Designing a helical minibinder against Lichtheimiaceae profilin

How does a small protein hold on to a surface where greasy and polar side chains sit side by side? The site on this target, a profilin from the fungal family Lichtheimiaceae, mixes isoleucine and methionine with aspartate, glutamine and histidine, so a binder must cover the nonpolar groups while accommodating their polar neighbours. Every complex here is a computer model, and every binding outcome is a prediction drawn from such models.

Target sequence: MSWQQYVDENLIGTGNVSQAGIFGLKDGSPWATSPSFEVKSSDIKKIIAGFHDQGISLHMSGIHVAGVMYSVIKADNLSIYGKKGTSGVCIAKTEQCLVIGVYKEGIEIGNCAKTVEQMADFLRQKNY

Starting binder sequence: DLLRELKQYKAEFERKEKRFIRLMKSGSAADKAEAKRLKAKILRFIKEYKKVKAEYEREQAAQ

Here is the predicted structure of the unmutated complex.
Amino acid sequence: MSWQQYVDENLIGTGNVSQAGIFGLKDGSPWATSPSFEVKSSDIKKIIAGFHDQGISLHMSGIHVAGVMYSVIKADNLSIYGKKGTSGVCIAKTEQCLVIGVYKEGIEIGNCAKTVEQMADFLRQKNY
Amino acid sequence: DLLRELKQYKAEFERKEKRFIRLMKSGSAADKAEAKRLKAKILRFIKEYKKVKAEYEREQAAQ
Repeated sequence: MSWQQYVDENLIGTGNVSQAGIFGLKDGSPWATSPSFEVKSSDIKKIIAGFHDQGISLHMSGIHVAGVMYSVIKADNLSIYGKKGTSGVCIAKTEQCLVIGVYKEGIEIGNCAKTVEQMADFLRQKNY
Repeated sequence: DLLRELKQYKAEFERKEKRFIRLMKSGSAADKAEAKRLKAKILRFIKEYKKVKAEYEREQAAQ
């Protein structure tokens, strides 16, 4: 299964994620993204750096993803979640990549988070 | 004066963040326990910083 199929089928196709992408930890480059989900590599690199201090720096600055600034609501060494009104972002880190899912009004944060975390767990089992 | 206060908050935040990272890289259980306590203090510190920053921004918008 390709990286794009993971995004399209296992993230977007669940109905629990409005926008999604998988990004490499080495340089922040996108491995696959849903349509119109354009995240700057510089923003991905800041998120990667935020995992080094368990999200403390992101609590200070906010999480910038695809033109939206989210406030951190949960962060540790494997996951960072942010919220903006009725929208939010769920980010899970594996050994080689980040799995990012955005939910919007009409989608529960718990369902988005579960979908993102299940993808991350699957990728970890595949040594990604 | 609020701007000067914000700059002091940011400098202190950076010192605390460095200490947190250093403690987490340690192999000792004592340092990891201290890092957990420090993280809680840093998060409370950030909450206060954001209150001061919001006040500063409101004053700037009112001018």

The 63-residue binder lays two helices against the target's helical residues D53, I56, H59 and M60, and also reaches the target's loop residue Q54 and strand residue A75. Edits are always to the binder. Each design is built from and compared with the incumbent, the best design so far.

What happens with F20→R and I42→Y? F20, on the first helix, rests against the target's D53, Q54 and I56, and I42, on the second, also meets I56. The design ranks far worse and has no reliable binding pose. A charged group and a bulky ring probably make poor cover for that isoleucine, though their effects cannot be separated.

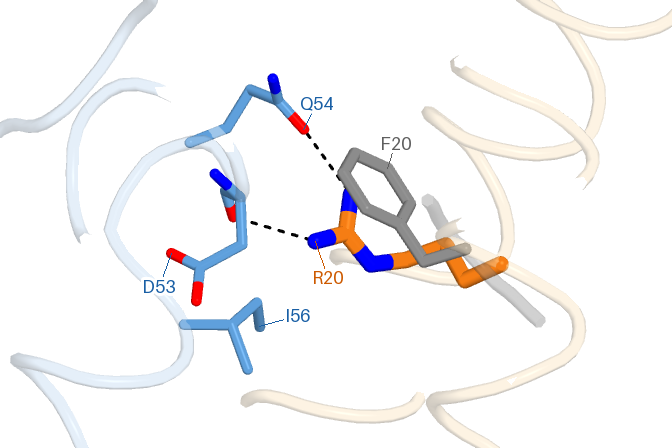
F20→R beside target D53, Q54 and I56, with the old side chain gray, the new one orange and target residues blue. The close-ups each come from a single predicted structure, whose polar contacts are dashed; the text goes by what most predictions agree on, which may be fewer bonds.

How do F13→Y, F20→T and I42→D fare? All three original residues touch target I56, and F13, on the first helix, also touches M60. Predicted binding is far worse, with no convincing complex. Each edit brings polar atoms to a nonpolar contact, which plausibly makes it costlier to bury.

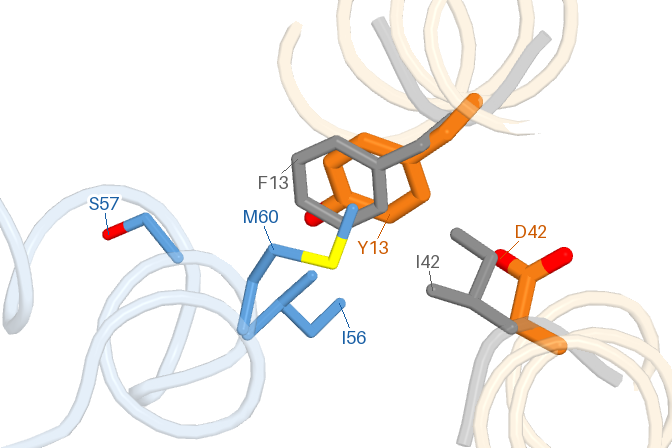
F13→Y and I42→D, laid onto the earlier pose, with target I56, S57 and M60.

What about F13→L with Y49→D? These two rings reach target M60 from different helices, with F13 also covering I56. This design ranks far worse, and its placement is uncertain. Leucine keeps the greasiness but not the broad face of a ring, and aspartate offers neither, so the methionine may be left poorly covered.

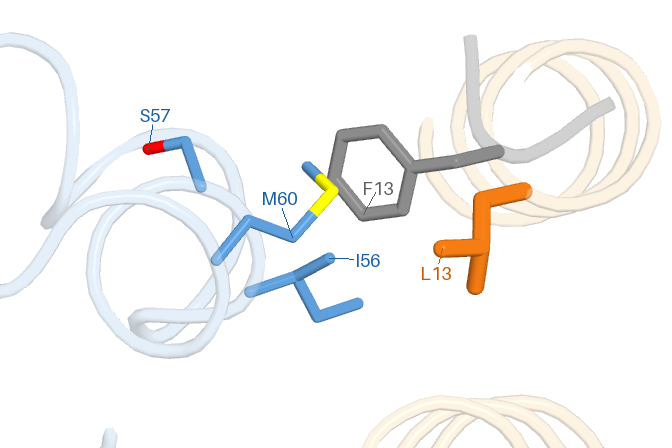
F13→L with target I56, S57 and M60.

What follows from K10→M and S26→R, both on the first helix? K10 only grazes target M60, and S26 has no lasting contact. The design is predicted to bind better and becomes the incumbent. M10 now sits against M60, while R26 stays clear of the target. Elsewhere, the binder's K39 loses a hydrogen bond to target Q54, though it bonds to that residue's backbone. The uncharged, flexible methionine likely extends the nonpolar patch, but it is not tested alone.

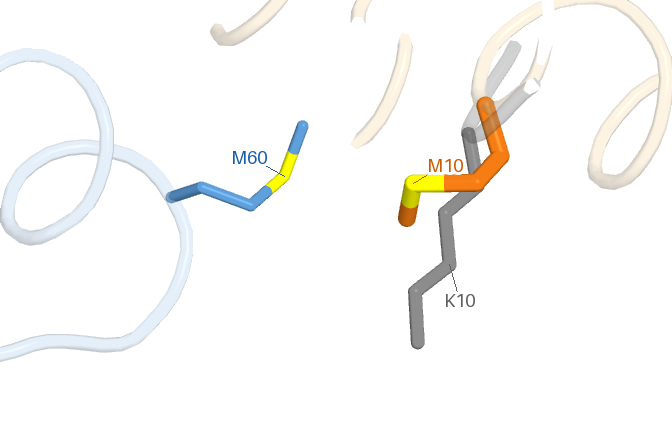
K10→M with target M60.

How does the new incumbent respond to F13→N and L43→A? F13 spans target I56 and M60, while L43, on the second helix, leans on H59. The result ranks far worse, without a dependable pose. Both replacements are smaller and asparagine is polar, so lost nonpolar contact is a reasonable explanation.

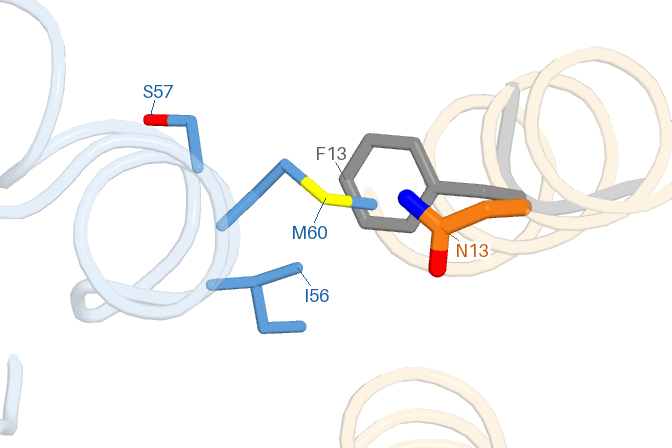
F13→N, laid onto the earlier pose, with target I56, S57 and M60.

What do F13→L, I21→D and I46→V do together? F13 covers target I56 and M60, I21 on the first helix touches D53, and I46 on the second meets H59 and M60. The design is predicted to bind far worse and finds no clear pose. An aspartate facing target D53 could be repelled, and the other two edits trim the cover over M60. Any of them could contribute.

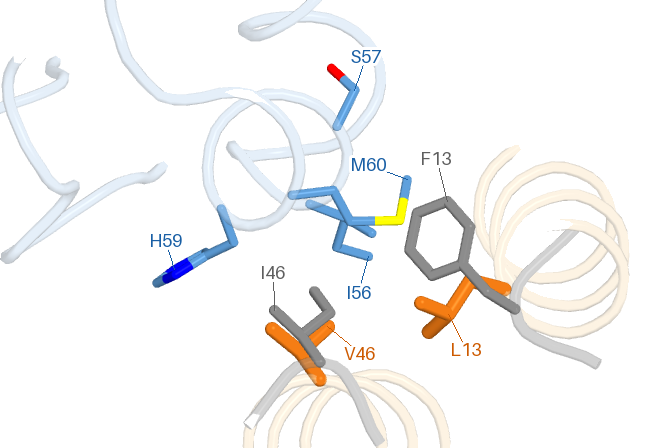
I46→V and F13→L with target I56, S57, H59 and M60.

What is the effect of F13→Y, I42→L and I46→M? Between them, the original residues cover target I56, H59 and M60. The design ranks far worse, and no trustworthy complex emerges. These edits largely preserve chemical class, which suggests that exact shape matters here, or that tyrosine's hydroxyl is hard to accommodate.

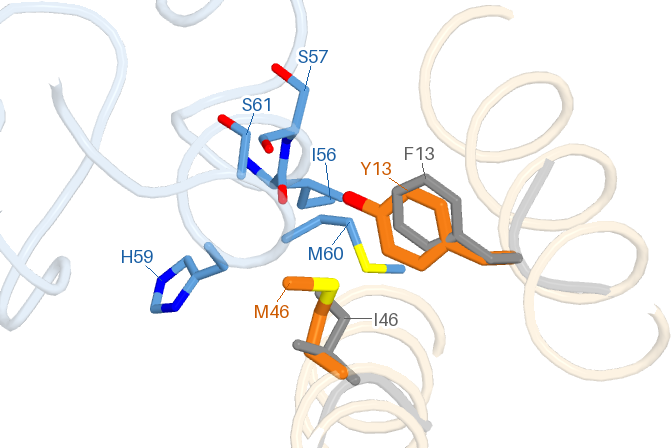
I46→M and F13→Y, laid onto the earlier pose, with target I56, S57, H59, M60 and S61.

Where do E5→Q and I46→F lead? E5, early in the first helix, makes no regular contact, whereas I46 lies against target H59 and M60. Binding is predicted to be far worse, with the pose unresolved. Position 46 is the likelier cause, since a rigid ring may not fit the space that isoleucine fills.

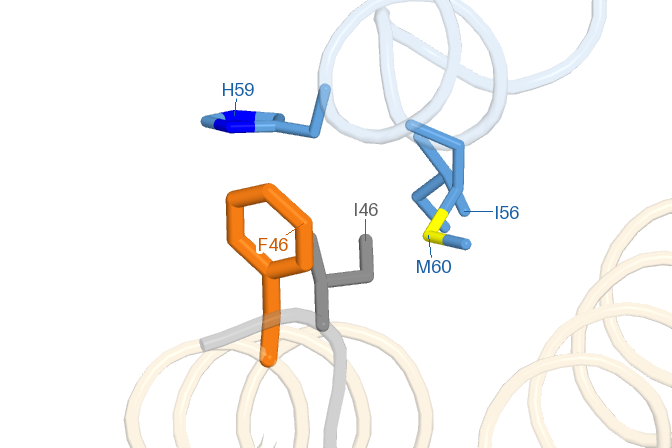
I46→F with target I56, H59 and M60.

How does F13→A combine with L43→M? F13 contacts target I56 and M60, and L43 contacts H59. The pair ranks far worse and gives no credible pose. Alanine removes the whole ring, probably leaving a gap. Every replacement of F13 has accompanied a large predicted loss, although always alongside other edits.

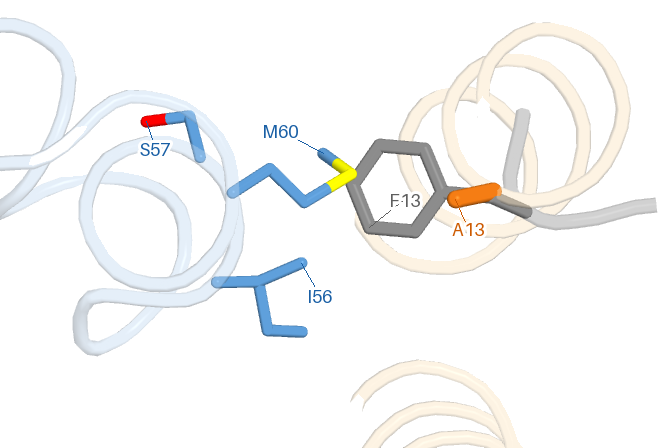
F13→A with target I56, S57 and M60.

What comes of K39→Y and I42→E on the second helix? K39 hydrogen-bonds to the backbone of target Q54 and A75, and both K39 and I42 lie against I56. The design is predicted to bind far worse, with no settled position on the target. Tyrosine probably cannot reproduce the bonds of lysine's amino group, and glutamate puts a charge beside a hydrocarbon.

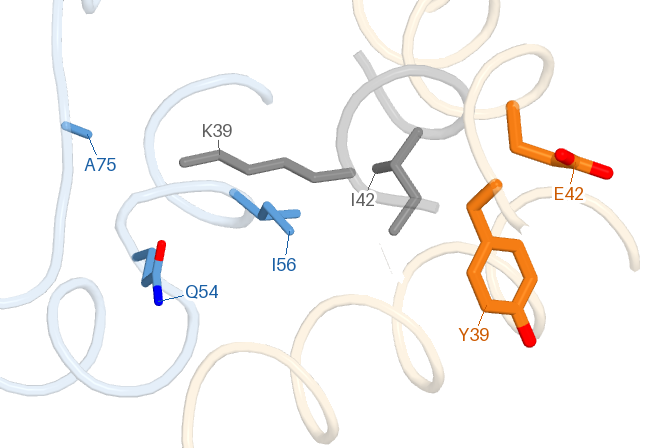
K39→Y and I42→E, laid onto the earlier pose, with target Q54, I56 and A75.

What happens with M10→A and Y49→A, where both original residues touch target M60? The design ranks worse, though not drastically. The complex persists, but neither alanine keeps steady contact with the target. This suggests that the two positions together reinforce the interface without being essential to the pose.

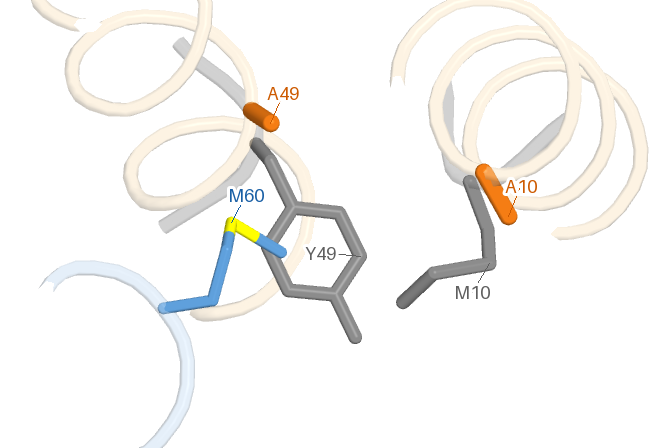
Y49→A and M10→A with target M60.

How do E17→R, I21→L and K51→R compare with the incumbent? E17, on the first helix, holds a negative charge near target D53, I21 touches that same aspartate, and K51, on the second helix, has no steady partner. The design is predicted to bind better, and all three edits are carried forward. R17 forms a salt bridge with D53 and lies against I56, L21 touches target H52 as well as D53, and R51 stays out of contact. Turning repulsion into attraction is the most plausible source of the gain, though leucine may share in it.

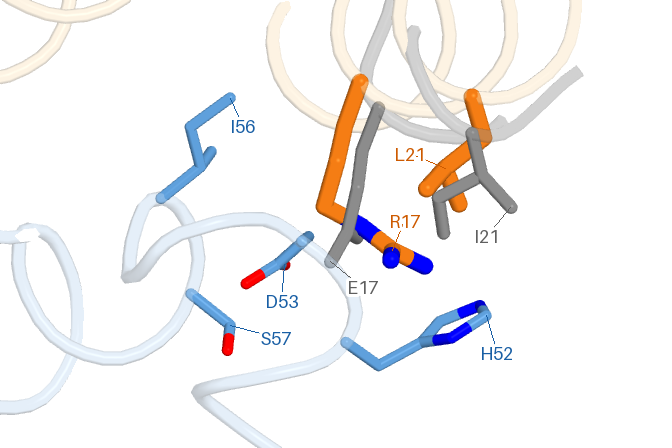
E17→R and I21→L with target H52, D53, I56 and S57.

What about K7→E, K18→A and K50→H? K7 and K18, on the first helix, have no consistent target contact. K50, on the second, hydrogen-bonds to the backbone of target H59 and rests on M60. The design ranks far worse, and its pose is unreliable. Only position 50 is a direct contact, but removing three lysines also shifts the binder's overall charge, so the cause remains open.

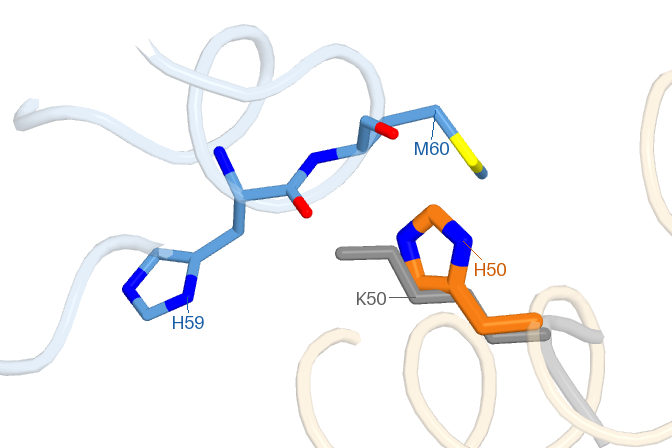
K50→H, laid onto the earlier pose, with target H59 and M60.

What results from F45→V and I46→V, neighbours on the second helix? F45 has no steady target contact, while I46 meets target H59 and M60. This design ranks better and takes over as the incumbent. V46 keeps both contacts and V45 gains none, so the contacts do not explain the improvement. Valine is evidently acceptable at 46 in this setting, which hints that the earlier loss involving I46→V owed more to F13→L or I21→D.

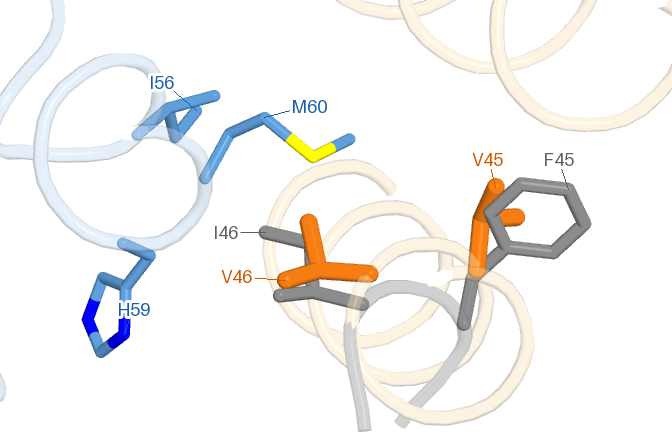
I46→V and F45→V with target I56, H59 and M60.

How do M24→E, S28→G and K50→H perform? M24, on the first helix, just brushes target Q54, and S28, in the connecting loop, makes no steady contact. K50 bonds to the backbone of target H59 and touches M60. The design is predicted to bind worse. E24 gains a hydrogen bond to Q54, G28 has no partner, and H50 bonds to the backbone of M60 instead, while still resting on that residue. The added bond may not repay the cost of drawing glutamate out of water.

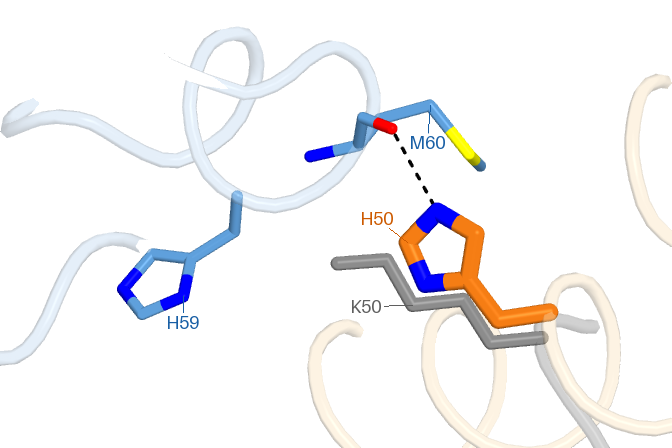
K50→H with target H59 and M60.

What if K50→H comes with R22→E and R37→A? Neither arginine, one on each helix, regularly touches the target, while K50 engages target H59 and M60. The design ranks about the same, and the incumbent stays. H50 again touches M60 and bonds to its backbone, and the other two positions remain out of contact. Histidine therefore seems a workable substitute here, making it a less likely sole cause of the earlier losses.

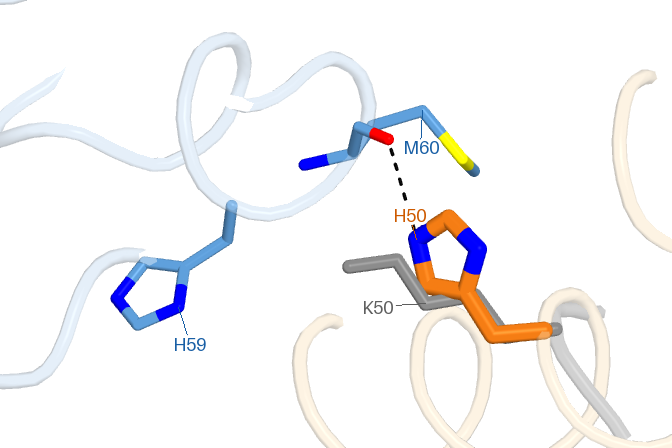
K50→H beside target H59 and M60.

How does M24→E fare with R19→Y? M24 lightly touches target Q54, and R19, also on the first helix, has no lasting contact. Predicted binding is worse. E24 again hydrogen-bonds to Q54, while Y19 makes no steady contact. Suspicion falls on the glutamate, perhaps because it brings negative charge to the region around target D53.

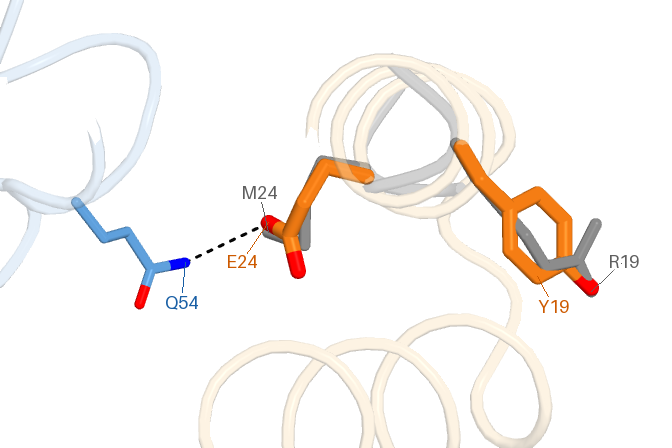
M24→E and R19→Y with target Q54.

What is the outcome of M24→E, K50→H and A54→V? M24 skims target Q54, K50 engages target H59 and M60, and the binder's A54, on the second helix, has no steady contact. The design ranks worse. E24 bonds to target Q54, H50 bonds to the backbone of M60, and V54 adds no contact. Glutamate at 24 is never tested alone, but every design containing it falls behind despite its hydrogen bond.

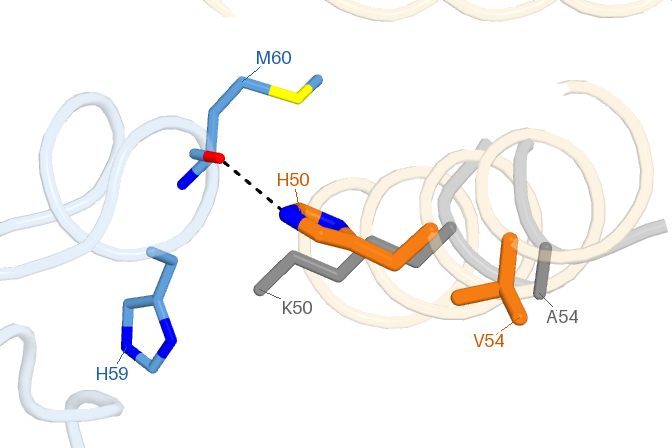
K50→H and A54→V with target H59 and M60.

The best design overall is the incumbent carrying K10→M, E17→R, I21→L, S26→R, F45→V, I46→V and K51→R. It is predicted to bind far better than the starting design, and its interface is modelled with confidence.

Final binder sequence: DLLRELKQYMAEFERKRKRFLRLMKRGSAADKAEAKRLKAKILRVVKEYKRVKAEYEREQAAQ

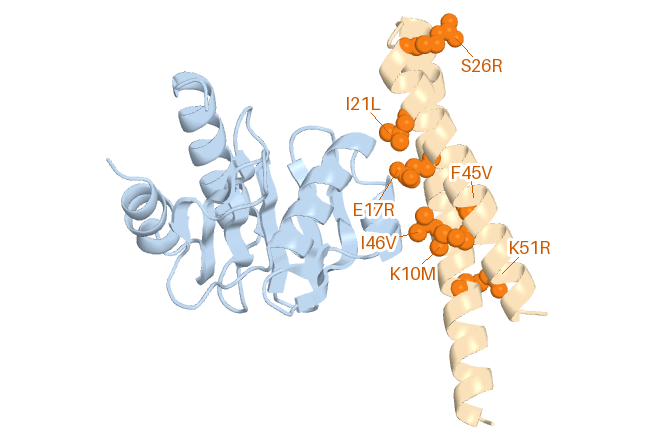
The final complex, with the target pale blue, the binder pale orange and side chains that differ from the start shown as orange spheres.

The predictions favor close nonpolar cover of target I56 and M60. On the binder, that means phenylalanine at 13 and 20, isoleucine at 42, leucine at 43 against target H59, and a compact branched residue such as valine at 46. Methionine at 10 and tyrosine at 49 complete the cover of M60. Around this patch, they favor arginine at 17 and leucine at 21 facing target D53, lysine at 39 for the backbone of target Q54 and A75, and lysine or possibly histidine at 50 for the backbone of target H59 or M60.

They disfavor acidic residues at binder positions 17, 21 and 24, polar or charged replacements in the nonpolar patch, loss of the phenylalanine at 13 and a bulky ring at 46. Because the edits come in groups, these preferences are inferred from patterns across designs.